A helical minibinder on a thioredoxin-family protein from Bacilli

The surface covered by the binder was a patchwork of loops and short stretches of helix on a thiol-disulfide isomerase and thioredoxin from Bacilli. It included a tryptophan and a proline, a patch formed by isoleucine and methionine, several glycine-containing loops, and charged side chains of both signs.

Target sequence: MGGITMDAQEQQLTDQEILDAIKTGKKMLFFTAGWCPDCAFIKPVMPEIEAEYDQYDWITVDRDANIKIAQKFGVMGIPSFIALEDGEEIGRFVNGDRKTRQEVEAFVDSIGK

Starting binder, 77 residues: SREEEIRELRELMRALRVAMRKMRETIREFIERIRQGGRISDEDREEIIFEIMQQLYDIFFFATRMIRIIERMERQQ

Predicted structure:
């Protein structure tokens, strides 16, 4: 029995959808863009990282399409990460450097449980 | 390796060109709105400024990385 072809297009959340989502729970914002070479470096392993830290709802924020979100959090460099709990920022890993899986894992671990 | 470094320089050059094009387009769109008599809200102005700052950040960041790679290649000569 053949499977249903997966839609390769992922949902791009609007600014308002992101703002609503971050009001409650544990959220991890992943700031990225399709043209970003450093983002391309980490992107292949992001699904595994997200599965490893599934206590967070991981939300992809496109720096260009979601410019108001990037502005709100003061994010210029990408790839960048901001962690929130119930609307309060609990950690950030924000700069333009490419980041390894190990560095991202170290950041998430540093926030605590 | 030398081939890896050349590839990195090419990727950075491409990224730099994208950032420069985006900044030019942002400024052009702003100018066009003004020329057509459009009004620009304070919110839109702040967003445009932030966008330009992001592109300047990218330009500076990519250029300094290219310089570091070039310096590394010279030290290995």
């Amino acid at each position: 029995m053949g499977g249903i072809t997966m839609d390769a297009q992922e949902q791009q959340l609007t600014d308002q959808e992101i703002l609503d989502a971050i009001k409650t729970g544990k959220k991890m914002l992943f700031f990225t863009a399709g043209w970003c070479p450093d983002c391309a470096f980490i992107k292949p392993v992001m699904p595994e990282i997200e599965a490893e830290y599934d206590q967070y709802d991981w939300i992809t924020v496109d720096r260009d399409a979601n410019i108001k979100i990037a502005q709100k959090f003061g994010v210029m460099g990408i790839p960048s990460f901001i962690a929130l709990e119930d609307g309060e920022e609990i950690g950030r890993f924000v700069n333009g450097d490419r980041k390894t899986r190990q560095e991202v894992e170290a950041f998430v671990d540093s926030i605590g449980k | 390796s030398r081939e890896e470094e050349i590839r990195e320089l090419r990727e950075l050059m491409r990224a730099l060109r994208v950032a420069m094009r985006k900044m030019r387009e942002t400024i052009r769109e702003f100018i066009e709105r003004i020329r057509q008599g459009g009004r620009i809200s304070d919110e839109d102005r702040e967003e445009i400024i932030f966008e330009i700052m992001q592109q300047l950040y990218d330009i500076f960041f990519f250029a300094t990385r290219m310089i570091r790679i070039i310096e590394r290649m010279e030290r290995q000569q």

All structures and effects on binding described here were computed, not measured. Each candidate was made from the best design so far, the incumbent, and compared with it.

The binder's first helix initially lay against the target's Trp35, Pro37 and Asp64. Its second helix supplied most of the interface, running from the target's Ile67 and Lys68, past Met76 and Arg63, to Gly96 and Asp38.

Glu47Pro, in the binder's second helix, decreased the predicted affinity relative to the incumbent. The glutamate had rested on the target's Ile67 and formed a salt bridge with Lys68. Proline has no charge and lacks the backbone NH that a helix uses for hydrogen bonding, and either could have mattered. The candidate could not be placed reliably on the target, and it was set aside.

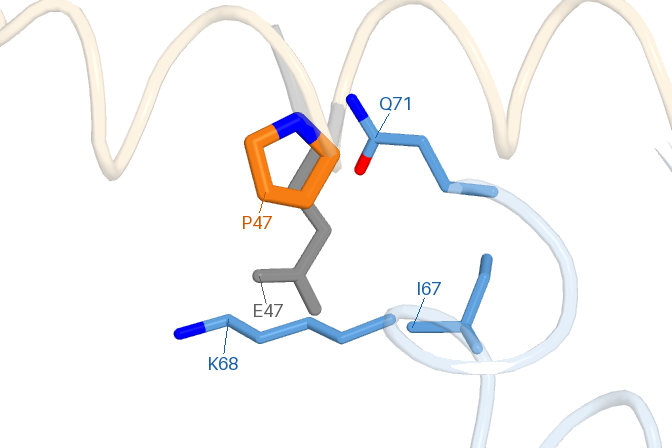
Glu47Pro beside the target's Ile67, Lys68 and Gln71, with the old side chain in gray, the new one in orange and target residues in blue. Throughout, dashed lines are the polar contacts of just the one model drawn; the description keeps to bonds found in a majority of the models.

The next candidate was Lys22Tyr + Met53Val + Arg65Asn. Predicted binding was greatly diminished by it. On the binder, Lys22 had paired with the target's Asp64, Met53 had lain against Met76, and Arg65 had paired with Asp38. Two salt bridges were thus removed and a flexible nonpolar side chain shortened. No dependable pose emerged, and the loss could not be assigned to any single change.

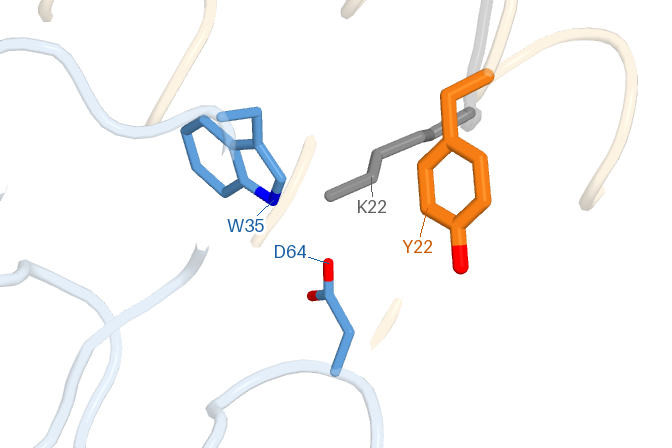
Lys22Tyr, laid onto the earlier design's pose, near the target's Trp35 and Asp64.

After Lys22Ser, the predicted affinity was about the same. The lysine had formed its salt bridge with the target's Asp64 while sitting close to the like-charged Arg63, whereas serine made no lasting contact. Attraction and repulsion may have roughly cancelled. The incumbent stayed.

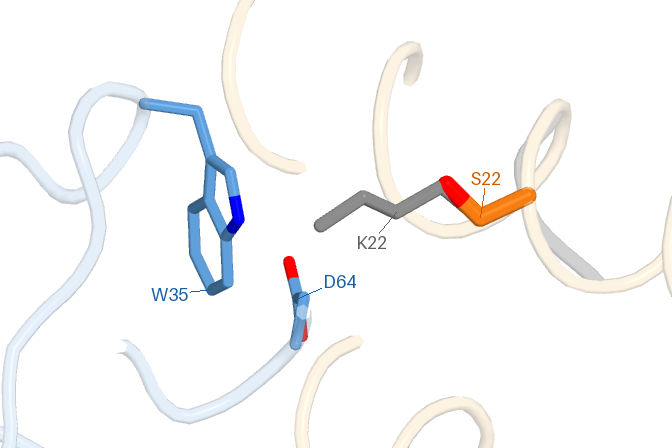
Lys22Ser near the target's Trp35 and Asp64.

With Tyr57Lys, modelled binding worsened. The tyrosine, in the middle of the second helix, had covered the target's Met76 and Gly77 and hydrogen-bonded to the backbone of Gly96. Glycine leaves the backbone accessible to a flat ring, and a flexible, charged lysine was probably a poor substitute, although the candidate's pose was too uncertain to show this.

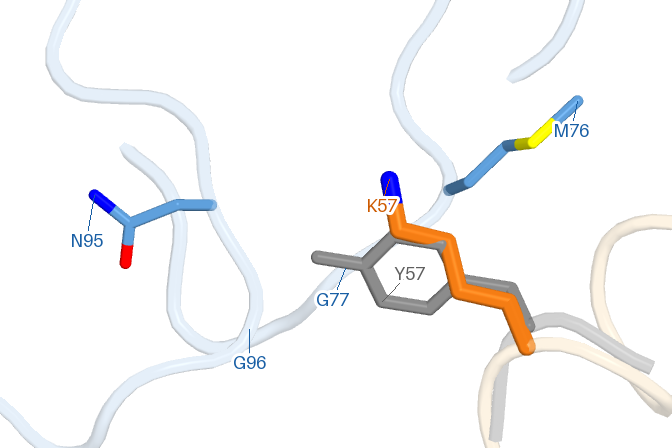
Tyr57Lys with the target's Met76, Gly77, Asn95 and Gly96.

Arg65Asn on its own lowered the computed affinity. The binder's arginine had bridged to the target's Asp38, despite the nearby positive charge of Arg98. The short, neutral asparagine could not supply that ion pair, a likely cause of the decline, though again the binder found no well-defined position.

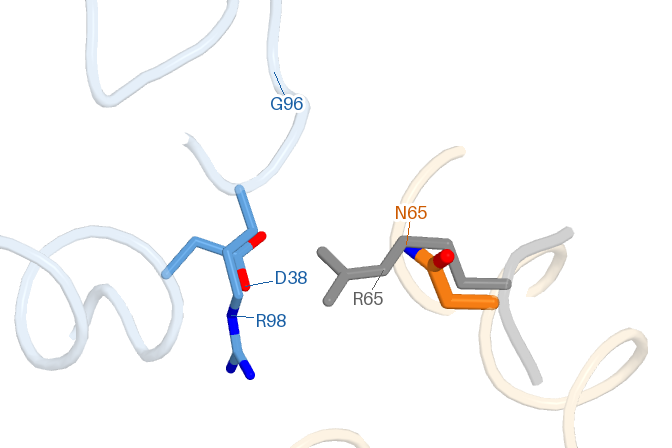
Arg65Asn with the target's Asp38, Gly96 and Arg98.

Another candidate carried Glu47Leu, which enhanced predicted binding. Leucine gave up the salt bridge with the target's Lys68 but packed against Ile67, Lys68 and Gln71. The stems of lysine and glutamine offer nonpolar surface, and covering them was apparently worth more than an exposed ion pair. Unlike proline, leucine also suits a helix. This candidate became the incumbent.

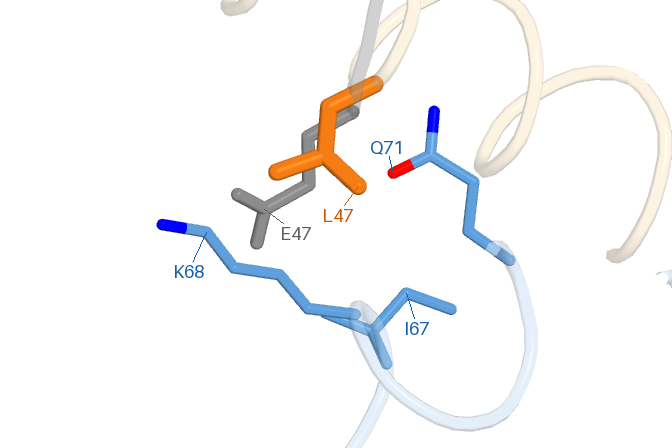
Glu47Leu with the target's Ile67, Lys68 and Gln71.

After Arg65Gly, the expected affinity was lower. The salt bridge to the target's Asp38 disappeared, and the binder's Ala15 and Val18 also lost their contacts with Pro37 and Trp35. Together with the asparagine result, this suggested that a long positive side chain at position 65 helped to secure this end of the interface. The arginine was retained.

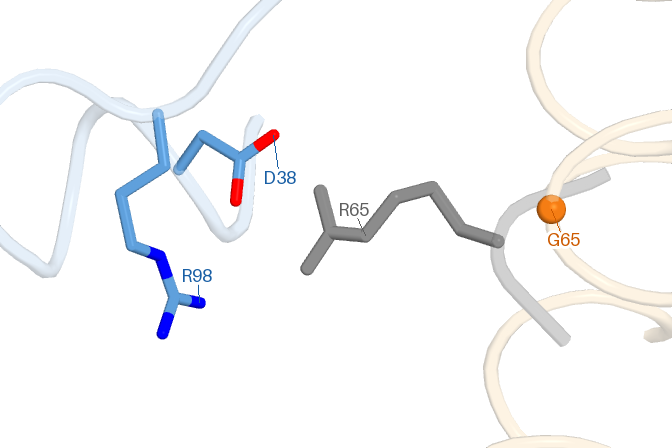
Arg65Gly near the target's Asp38 and Arg98.

With Arg33Ala + Glu46Asp + Gln55Tyr, predicted binding improved. Binder position 33 stayed clear of the target, and position 46 only grazed Gln71 before and after. Gln55 had made no stable contact, but Tyr55 packed against the target's Trp35 and Asp64 and hydrogen-bonded to the latter. The binder's Ala19 and Asp58 also gained contact with Trp35, and Lys22 no longer sat close to Arg63. The tyrosine was the most plausible contributor, but it was not tested alone. All three changes were carried forward.

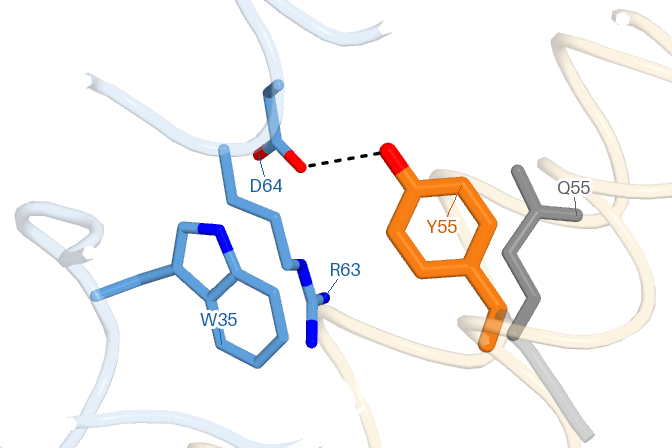
Gln55Tyr with the target's Trp35, Arg63 and Asp64.

Glu51Arg roughly matched the incumbent in predicted affinity. Both side chains leaned on the target's Ile67, suggesting that the hydrocarbon stem mattered more than the charge at its tip. A hydrogen bond from the binder's Gln54 to the target's Arg63 was lost without evident cost. The change was not adopted.

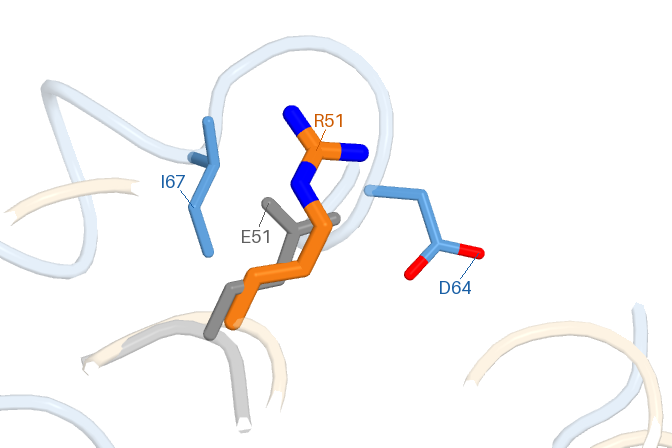
Glu51Arg near the target's Asp64 and Ile67.

Glu11Gln was examined in the first helix, and modelled binding was essentially unaffected. The glutamate had only brushed the target's Pro37, and the glutamine brushed Pro37 and Arg98. Such marginal contact presumably left little to gain or lose, and the glutamate stayed.

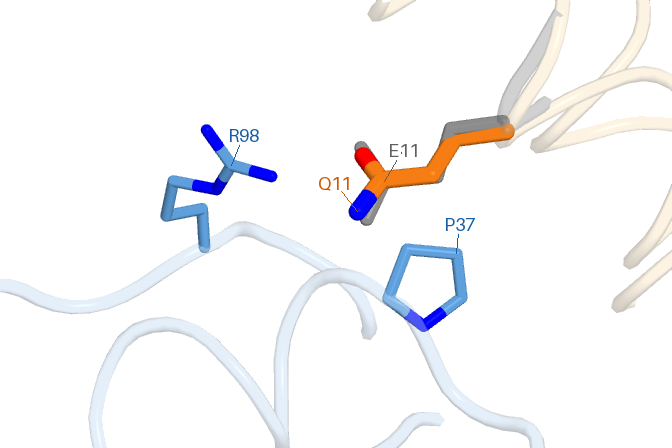
Glu11Gln near the target's Pro37 and Arg98.

After Lys22Ala + Phe50Trp, the computed affinity was lower. Alanine gave up the lysine's contacts with the target's Trp35 and Asp64. Tryptophan kept those of phenylalanine with Ile67, Ala70, Gln71 and Met76 and added Gly74 and Val75, while the binder's Gln54 gained a hydrogen bond to Asp64. However, the binder's Ala15, Val18 and Ala19 came away from Pro37 and Trp35. Since serine had earlier been tolerated at position 22, the larger ring may have shifted the binder, but the lysine's surroundings had changed since then and neither change was isolated.

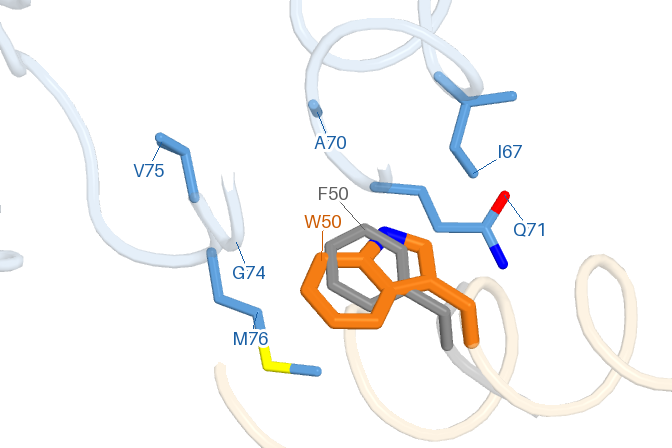
Phe50Trp with the target's Ile67, Ala70, Gln71, Gly74, Val75 and Met76.

With Gln54Ala, predicted binding improved. The glutamine had touched and hydrogen-bonded to the target's Arg63, whereas alanine packed against both Arg63 and Met76. The binder's Phe50 now reached Gly74, although Tyr55 lost its hydrogen bond to Asp64. A small, helix-favoring residue probably let the surfaces fit more closely, outweighing the polar contacts given up. This candidate replaced the incumbent.

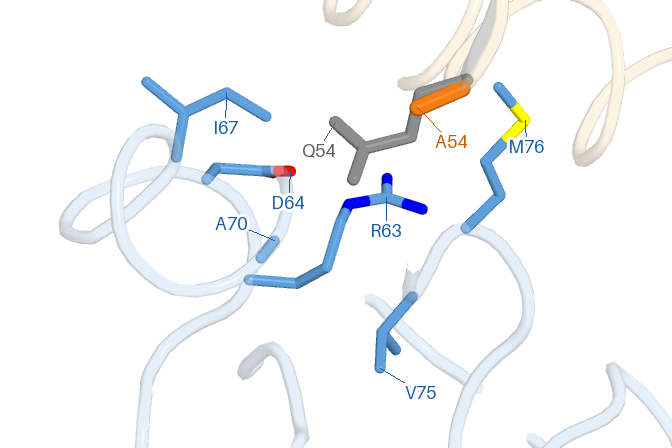
Gln54Ala with the target's Arg63, Asp64, Ile67, Ala70, Val75 and Met76.

Phe62Ile left the expected affinity about level with the incumbent's. The binder's ring had rested on the target's Trp35 and Pro37, while isoleucine scarcely reached Trp35. The contacts did not explain why this loss cost so little. Phenylalanine was kept.

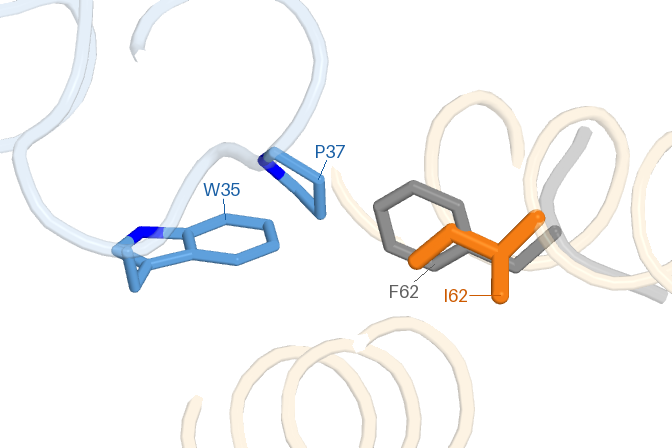
Phe62Ile beside the target's Trp35 and Pro37.

The pair Glu8Tyr + Arg65Lys enhanced modelled binding. The binder's Glu8 had held no regular contact, but Tyr8 packed against the target's Asp38 and Arg98 and hydrogen-bonded to Asp38. Lys65 preserved the salt bridge to Asp38, added a hydrogen bond to the backbone of Gly96, and no longer lay close to Arg98. A few packing contacts made by the binder's Ala19, Lys22 and Phe61 lapsed. Either change, or both, could have produced the gain, and both entered the incumbent.

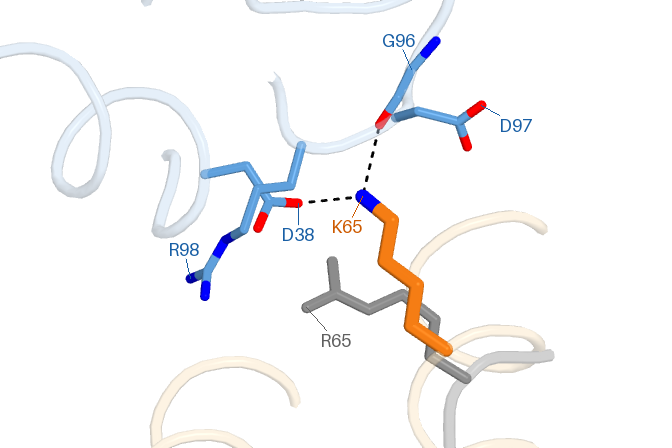
Arg65Lys with the target's Asp38, Gly96, Asp97 and Arg98.

After Ala15Asp + Leu47Lys + Phe62Ile, the predicted affinity was far lower. Where alanine had touched the target's Pro37, Asp15 set a charge against both Pro37 and Trp35. Lys47 lost leucine's contact with Gln71 and brought a positive charge beside the target's Lys68, while Ile62 no longer reached Trp35. The binder's Tyr8, Lys22 and Tyr55 lost packing too, and a new salt bridge from its Glu43 to Lys68 did not compensate. Because Phe62Ile alone had been tolerated, the two new charges were the likelier causes.

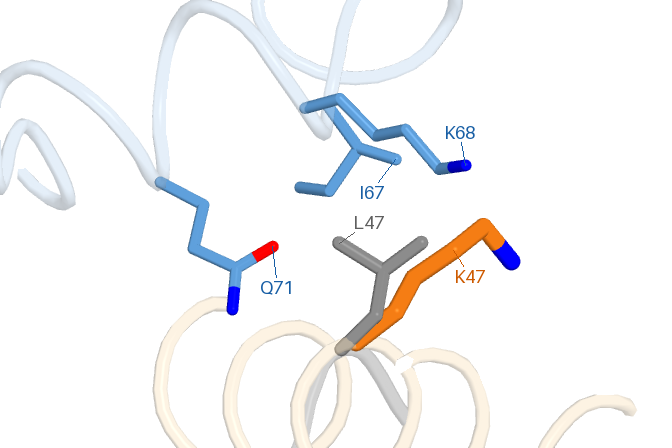
Leu47Lys with the target's Ile67, Lys68 and Gln71.

With Glu11Ala + Phe60Asn, predicted binding held about steady. Ala11 settled against the target's Pro37, which the glutamate had only skimmed, and binder position 60 remained out of contact. The binder's Lys22 traded packing on Trp35 for packing on Asp64, and Phe61 regained Asp97. These small shifts evidently brought no net benefit, and neither change was kept.

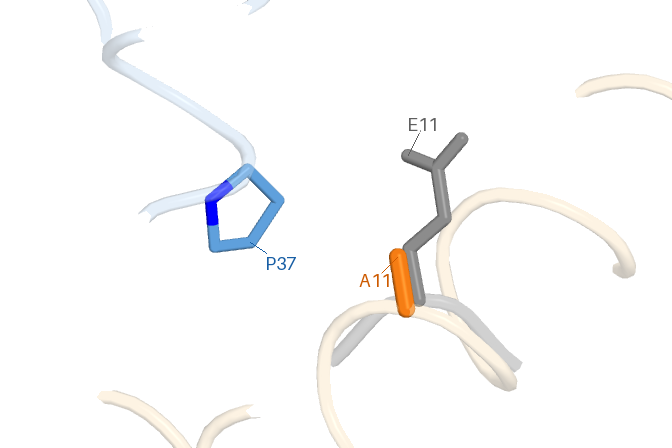
Glu11Ala beside the target's Pro37.

The best design overall carried Glu8Tyr + Arg33Ala + Glu46Asp + Glu47Leu + Gln54Ala + Gln55Tyr + Arg65Lys. Its predicted binding was far better than that of the starting design, and its interface was modelled with confidence.

Final binder: SREEEIRYLRELMRALRVAMRKMRETIREFIEAIRQGGRISDEDRDLIIFEIMAYLYDIFFFATKMIRIIERMERQQ

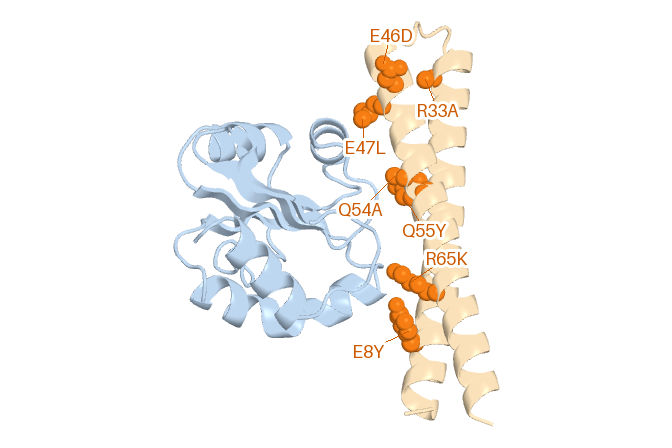
The final complex, with the target in pale blue, the binder in pale orange and side chains that differ from the start as orange spheres.

Taken together, the predictions favored a largely nonpolar face on the binder's second helix, with leucine at 47 against the target's Ile67, Lys68 and Gln71, and a small alanine at 54 against Arg63 and Met76. They favored keeping tyrosine at 57 over the glycine loops and a long positive side chain at 65 for Asp38. Tyrosines at 55 and 8, hydrogen-bonded to the target's Asp64 and Asp38, belonged to improved candidates but were never tested singly. The binder's Phe50 and Met53 on the Met76 patch, Ala15 and Val18 on Pro37 and Trp35, and Asp58 paired with Arg63 persisted from start to finish, while positions 11, 22, 51 and 62 tolerated some substitution.

The predictions disfavored proline at 47, lysine at 57 and short neutral residues at 65. Less certainly, since these came only in combinations, they argued against tryptophan at 50, an acid at 15 and a positive charge at 47.